Mutations in a minibinder modelled against a response regulator receiver domain

The target was a response regulator receiver domain-containing protein from unclassified Candidatus Kentron, and the sequence used may represent just one domain of it.

Target sequence: MASLTETETESKKYLFIDDAPEYLRVYRKILRDAGHTMEIIDNIGLGWVWIERHGPFELVLIDLALDRHFSEFGREYKEVREGLESYGHGALFMTGQALGLRLWRRRKKIQQPYCYFTNFSQIWVENCNTGDPEFGGMMFEEAHDLGLVLNKSALWEGNMDQELRNIRQIWEDKEWLL

The site comprised an exposed target strand from Thr37 to Ile41, a helix bearing Leu46, Val49 and Trp50, another bearing Arg28 and Arg32, and neighboring loops. The 67-residue binder met it with one helix and three strands.

Starting binder: RRIKYVKRLLGDDEADSEIEATETVLEEYEQNGETWREIETVYKVTNKKGKVTYYKVTYDENLDALQ

In silico complex, binder last:
Amino acid sequence: MASLTETETESKKYLFIDDAPEYLRVYRKILRDAGHTMEIIDNIGLGWVWIERHGPFELVLIDLALDRHFSEFGREYKEVREGLESYGHGALFMTGQALGLRLWRRRKKIQQPYCYFTNFSQIWVENCNTGDPEFGGMMFEEAHDLGLVLNKSALWEGNMDQELRNIRQIWEDKEWLL
Amino acid sequence: RRIKYVKRLLGDDEADSEIEATETVLEEYEQNGETWREIETVYKVTNKKGKVTYYKVTYDENLDALQ
Repeated sequence: MASLTETETESKKYLFIDDAPEYLRVYRKILRDAGHTMEIIDNIGLGWVWIERHGPFELVLIDLALDRHFSEFGREYKEVREGLESYGHGALFMTGQALGLRLWRRRKKIQQPYCYFTNFSQIWVENCNTGDPEFGGMMFEEAHDLGLVLNKSALWEGNMDQELRNIRQIWEDKEWLL
Repeated sequence: RRIKYVKRLLGDDEADSEIEATETVLEEYEQNGETWREIETVYKVTNKKGKVTYYKVTYDENLDALQ
């Protein structure tokens, strides 16, 4: 007679946008052992649809080094491409930040905290989204120190669960979704 | 199940695309007396012109909670 669904709020669910899921197995085990679930989607296009329909996730972790292009991100691509060109990276097709910018621009409606989780954290483009800069206009050093733009090598079994909780806390302390 | 989200990604212009979902069990394990599987689902999308595109989703599934 338990036909009504029971909402369980103790376990957290995380979404990773990453085109090499085999390299995330250590993180999956860590989160699983902490009682959480982890989904991985290999592109920003389906990732956006997933967030829109299944979100909010506790945190979305986005790899910067993604190369599949989706036409609906044209506005975001333009800003990232212009930033990369100014740093001498004009031929790079780094599409991961385009998803972040879309989540940032629509953050009040979508209500989705996110961070970047990548081996290429230094290619994150500062001050993207003119008029309403990503992460409030933080420079790379602060964003990196707070875990908003995080190198994958910085996480291991001993710190990952706490670091993800700290990143979520940054979003709450900054009141970016309010 | 998740195939409807691939359809949403495709939009109206590719609404007639064929979508095939292939599931692979990457790992099966026990945790707290329950059986879990790590699942990889690959969506193969073939549009009307025959162009093939792949999308991959990886997740854990609790087999004892599916019932």

All structures and effects on binding described here were inferred by computation, and none was measured. Each mutant was built on, and compared with, the running best, initially the starting design. Mutated residues always belong to the binder.

The first mutant combined Glu27→Lys, Gln31→Leu, Glu38→Gln and Tyr54→Met. Glu27 had formed salt bridges with target Arg25 and Arg32, and Glu38 with Arg28. Gln31 had hydrogen-bonded to the target backbone at Arg32, and the Tyr54 backbone to Arg68. The calculation strongly disfavored the combination and found no reliable bound arrangement. Removing acids from an arginine-rich surface was a plausible cause, although no mutation was isolated.

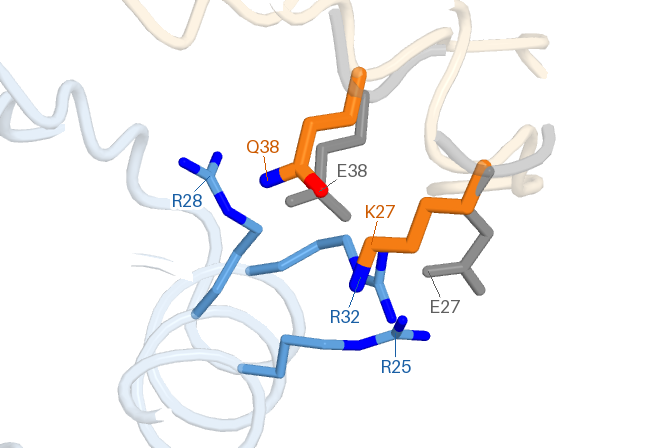
Glu38→Gln and Glu27→Lys, overlaid on the earlier pose near target Arg25, Arg28 and Arg32, with old side chains gray, new ones orange and target residues blue. These views use one predicted model apiece and draw its polar contacts as dashes; the text goes by what most predictions agree on, which may be fewer bonds.

Tyr55→Glu replaced a ring in the binder's third strand that lay against target Asn43, Arg68 and Phe70. This mutant was predicted to bind far worse, and could not be placed with confidence. A smaller, charged side chain presumably could not cover the surface that tyrosine had.

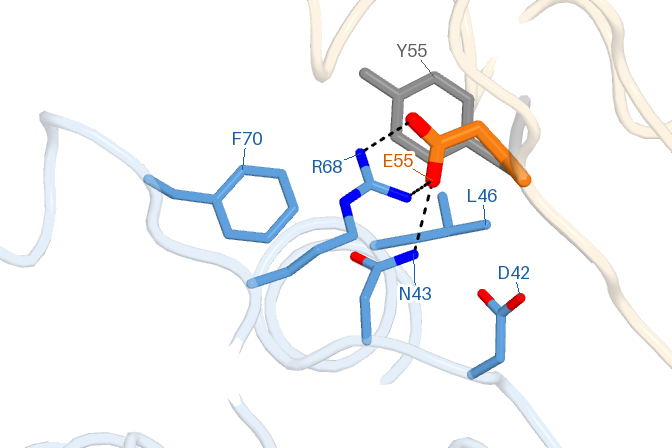
Tyr55→Glu with target Asn43, Arg68 and Phe70.

Val57→Gln and Thr58→Ile were made together on the same strand. Val57 had touched target Ile41 and Trp50, while Thr58 had rested on Ile40 and paired with its backbone. The modelled interaction became stronger, and the pair entered the running best. Those contacts persisted, Gln57 added a hydrogen bond to target Glu39, and Ile58 reached Pro21, though binder Val6 left target Leu46. Either the polar bond or the added nonpolar surface could have helped.

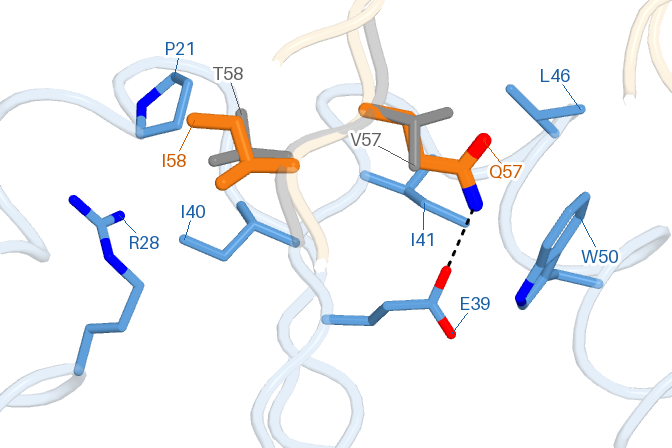
Thr58→Ile and Val57→Gln with target Pro21, Glu39, Ile40, Ile41 and Trp50.

Tyr55→Phe removed only the hydroxyl from the ring beside target Asn43, Arg68 and Phe70. The result was inferior by the score. Phenylalanine kept the same neighbors, so the contacts offered no explanation, but a polar tip may suit this partly polar loop surface.

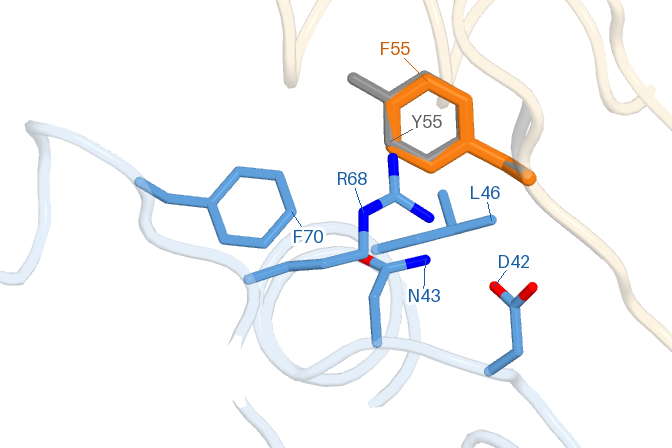
Tyr55→Phe with target Asn43, Arg68 and Phe70.

The next mutant carried Tyr5→His, Tyr29→Phe, Gln31→Phe and Ile58→Gly. Helical Tyr5 had lain across target Val49, Trp50, Arg53 and His54, Tyr29 and Gln31 had contacted Arg32, and Ile58 had covered Pro21 and Ile40. Predicted binding fell sharply. His5 and Phe29 retained their partners, but Phe31 traded a hydrogen bond for wider packing, and Gly58 kept only backbone pairing. Glycine, which removes packing and tends to destabilize strands, was a likely contributor.

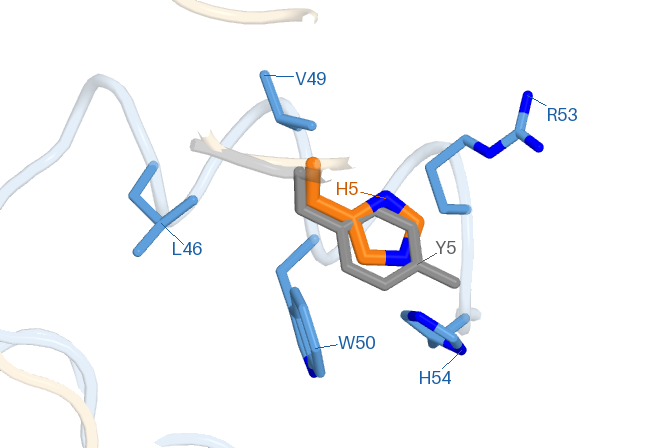
Tyr5→His with target Val49, Trp50, Arg53 and His54.

Lys4→Asp, Tyr29→Phe, Lys56→Arg and Tyr59→Ile were then combined. Lys4 had no persistent partner, Tyr29 touched target Arg32, Lys56 paired through its backbone with Asp42, and Tyr59 touched Glu39. The calculation favored this set, and all four were carried forward. Arg56 gained a salt bridge to target Glu22, perhaps through its longer reach, while the other three positions showed unchanged contacts. Elsewhere, binder Gln31 engaged target Gly35 and binder Tyr43 met target Leu46, whereas the bonds from binder Arg2 and Gln57 to target Glu39 lapsed. The gain could not be assigned to one mutation.

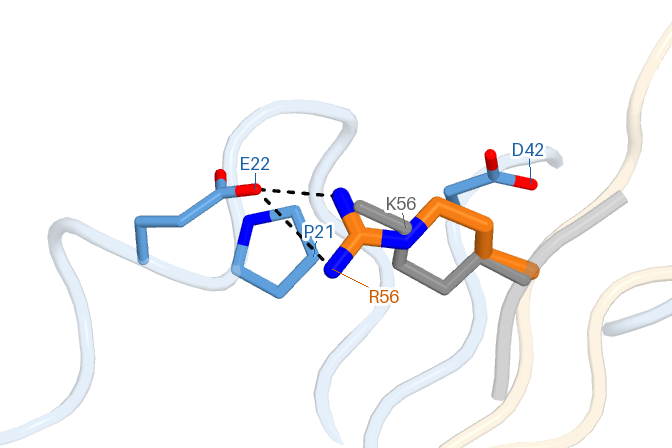
Lys56→Arg with target Pro21, Glu22 and Asp42.

Arg2→Phe altered a residue at the start of the binder helix that rested on target Trp50. The modelled interaction grew much weaker. Phe2 still touched Trp50, leaving the loss unexplained by contacts. Arginine may have offered a cation–π interaction or a longer-range attraction to target Glu39.

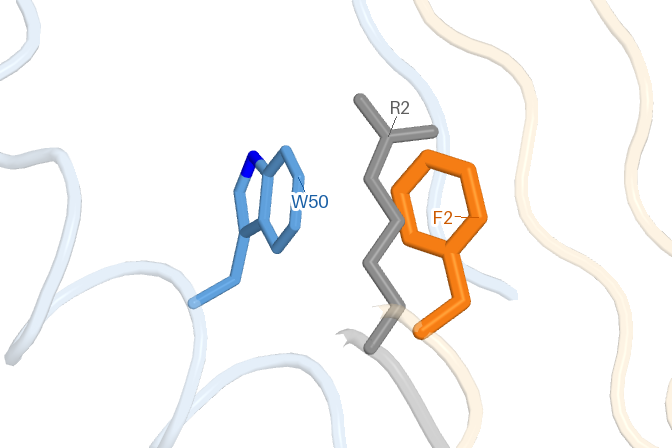
Arg2→Phe with target Trp50.

Arg8→Ala shortened a helical side chain that had lain on target Val49 and formed a salt bridge with Glu52. The mutant was predicted to bind worse. Ala8 only grazed target Arg53, and was probably too short to engage this helix usefully.

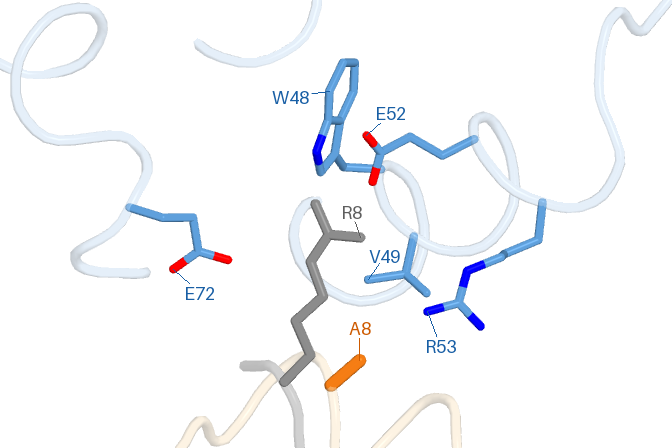
Arg8→Ala with target Val49, Glu52 and Arg53.

Another mutant joined Tyr5→Lys, Glu38→Gln, Ile59→Leu and Asp60→Glu. Tyr5 had spanned the target helix from Val49 to His54, Glu38 had paired with Arg28 and Arg32, Ile59 had touched Glu39, and Asp60 had paired with Arg28. It proved far inferior by the score. Lys5 scarcely reached the target, Gln38 formed no salt bridges, and binder Arg8 lost its partners. Leu59 changed little, and a new bridge from Glu60 to target Arg32 apparently could not offset these losses.

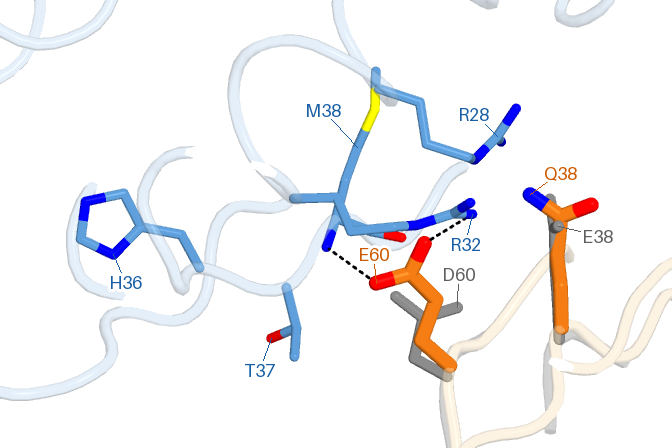
Asp60→Glu and Glu38→Gln with target Arg28, Arg32, Thr37 and Met38.

Glu38→Arg reversed the charge of the second-strand residue that bridged target Arg28 and Arg32. The change was heavily disfavored by the calculation. Arg38 sat close to both arginines, and binder Asp60 also lost its bridge to Arg28. Repulsion in place of attraction was the likely reason.

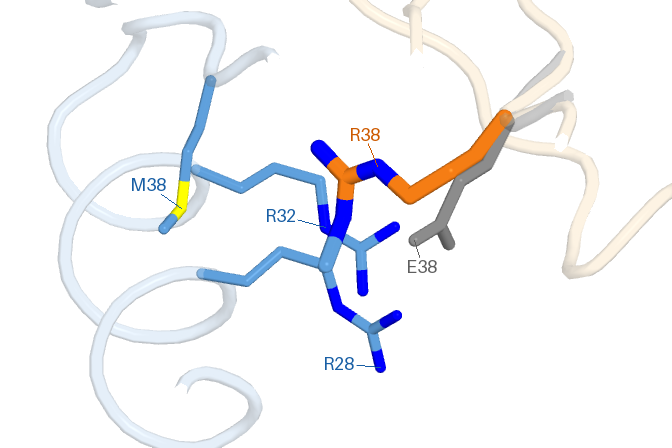
Glu38→Arg with target Arg28, Arg32 and Met38.

Leu9→Arg changed a helical residue nestled against target Gly45, Leu46 and Phe70. Much weaker binding was predicted. Arg9 instead touched target Val49 and formed a salt bridge with Glu72, while binder Arg8 lost its contacts and Tyr5 its hydrogen bond. The long, charged side chain seemed to fit the nonpolar recess poorly and to disturb its helical neighbors.

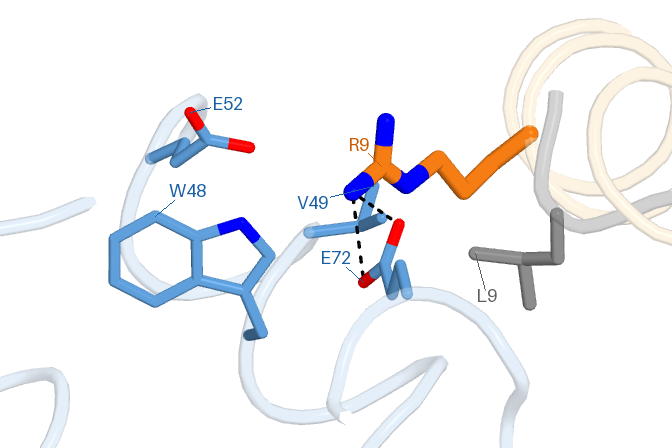
Leu9→Arg with target Val49, Glu52 and Glu72, the old binder overlaid on the new pose.

Leu9→Ala placed a methyl group at the same position, facing target Gly45, Leu46 and Phe70. This mutant was predicted to bind better and became the running best. Ala9 still touched Gly45 and Phe70, and binder Val6 took over the contact with target Leu46. A smaller side chain may have let the two helices settle together more comfortably.

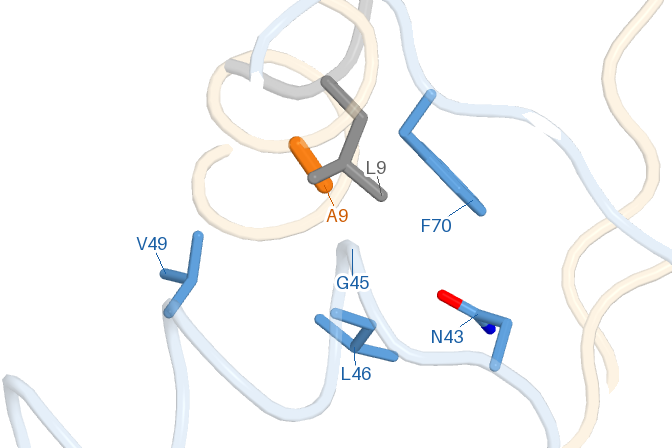
Leu9→Ala with target Gly45, Leu46 and Phe70.

Ala9→Tyr, Trp36→Asn, Gln57→Tyr and Ile58→Trp followed as a group. Ala9 had touched target Gly45 and Phe70, Trp36 had touched Thr37, Gln57 had lain among Ile41, Leu46 and Trp50, and Ile58 had rested on Ile40. The group was far inferior by the score, and no dependable complex emerged. Three new aromatic rings may have overcrowded the interface, but their separate effects were unknown.

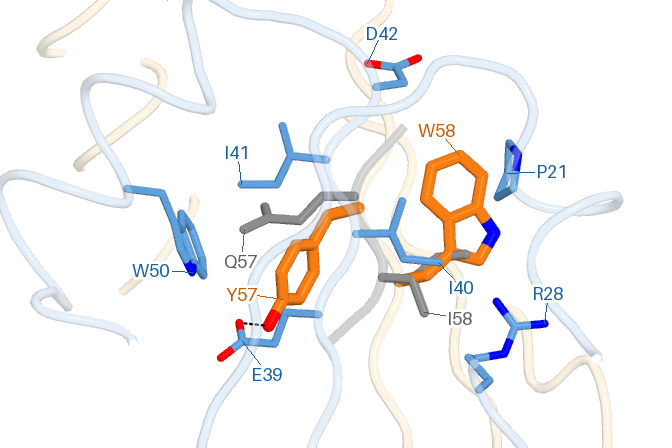
Ile58→Trp and Gln57→Tyr with target Ile40, Ile41 and Trp50.

Tyr5→Leu and Val6→Leu changed adjacent helix positions. Tyr5 had covered target Val49, Trp50 and Arg53 and hydrogen-bonded to His54, while Val6 had touched Leu46. Predicted binding was essentially unchanged, and the pair was not retained. Leu5 kept only Trp50, Leu6 stayed on Leu46, and binder Leu10 reached target Phe70. New nonpolar packing may have balanced what tyrosine had supplied.

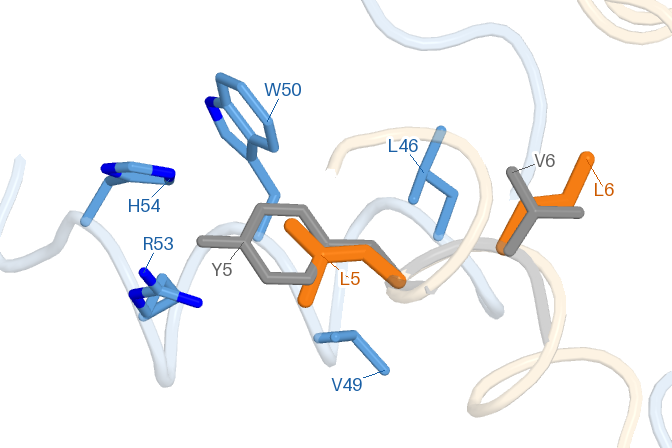
Tyr5→Leu and Val6→Leu with target Leu46, Val49, Trp50 and His54.

Glu27→Pro, Phe29→Glu, Gln31→Val and Glu38→Lys remodelled the first two strands. Glu27 and Phe29 had contacted target Arg32, Gln31 had bonded to Gly35, and Glu38 had bridged Arg28 and Arg32. The modelled interaction weakened greatly. Glu29 formed a salt bridge with target Arg32 and Val31 touched Arg32 and Asp33, but Pro27 had no lasting partner and Lys38 brought positive charge beside Arg28. The result was consistent with the earlier charge reversal at position 38, although proline may also have distorted its strand.

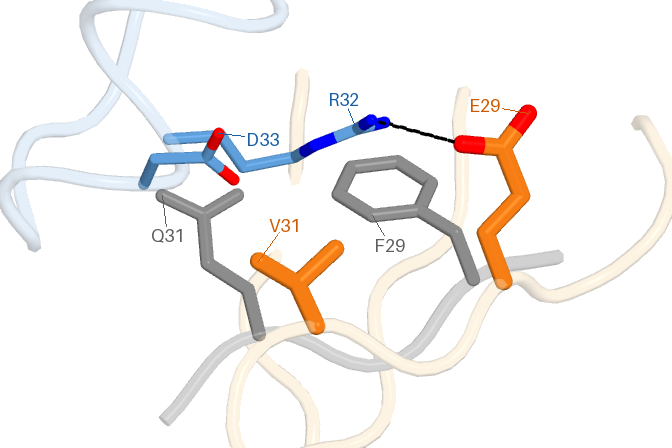
Gln31→Val and Phe29→Glu with target Arg32 and Asp33, the old binder overlaid on the new pose.

Glu27→Lys was paired with Ile58→Met, replacing a salt bridge partner of target Arg32 and the residue resting on Ile40. The calculation disfavored the pair. Lys27 lay near the like-charged target Arg25, and Met58 kept its backbone pairing but shifted its side chain from Ile40 to Pro21. Binder Gln31 also changed hydrogen-bond partners. Both the charge mismatch and the altered packing could have contributed.

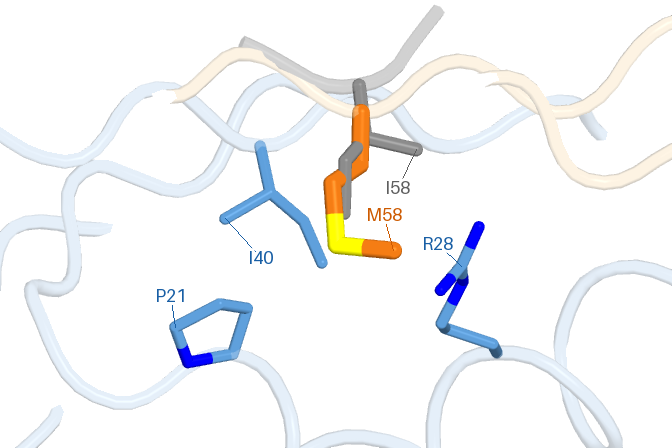
Ile58→Met with target Pro21, Arg28 and Ile40.

Arg8→Ile and Trp36→Gln replaced the residue contacting target Val49 and Glu52 and the ring touching Thr37. The mutant was about equal by the score and was not adopted. Ile8 kept Val49 without the salt bridge, and neither Gln36 nor binder Asp60 held on to target Thr37. Set beside the alanine result, this suggested that covering Val49 mattered more at position 8 than charge did.

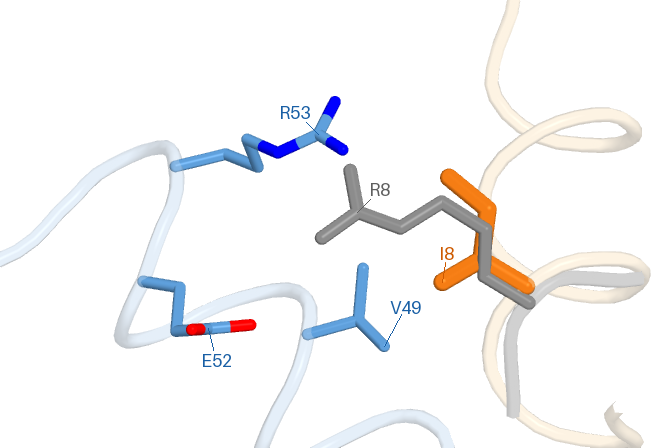
Arg8→Ile with target Val49, Glu52 and Arg53.

The best design overall was therefore the Leu9→Ala mutant, which also carried Lys4→Asp, Tyr29→Phe, Lys56→Arg, Val57→Gln, Thr58→Ile and Tyr59→Ile. It was predicted to bind far better than the starting design, with a confidently modelled interface.

Final binder: RRIDYVKRALGDDEADSEIEATETVLEEFEQNGETWREIETVYKVTNKKGKVTYYRQIIDENLDALQ

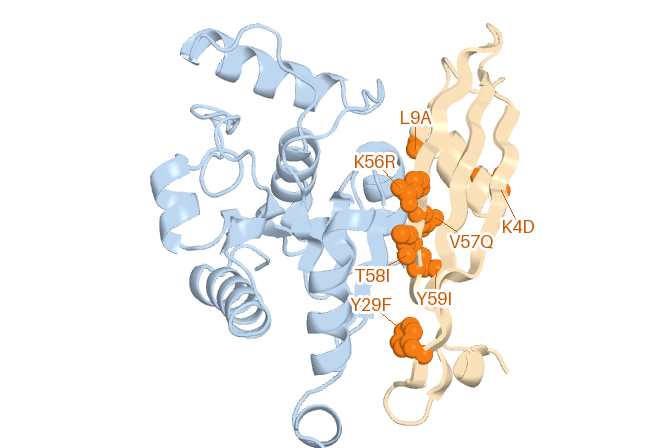
The final complex, with the target pale blue, the binder pale orange and side chains differing from the start shown as orange spheres.

Taken together, the predictions favored a binder whose third strand paired with the target backbone at Ile40 and Asp42. That strand did best with tyrosine at 55 against the target loops, in preference to phenylalanine or glutamate. Arg56 near target Glu22, Gln57 beside Trp50 and Ile58 over Ile40 were favored too, though only in combinations. Opposite target Arg28 and Arg32, the calculations preferred acids, most clearly binder Glu38, supported by Glu27 and Asp60.

On the binder helix, the predictions favored arginine over phenylalanine at 2, a small residue at 9, and a side chain at 8 large enough to cover target Val49. Position 5 appeared to need contact with target Trp50, through tyrosine or, alongside Leu6, leucine. The changes to avoid were positive charge facing the target arginines, arginine at 9 and, on the evidence of combined mutants only, glycine at 58 or several added aromatic rings at 9, 57 and 58.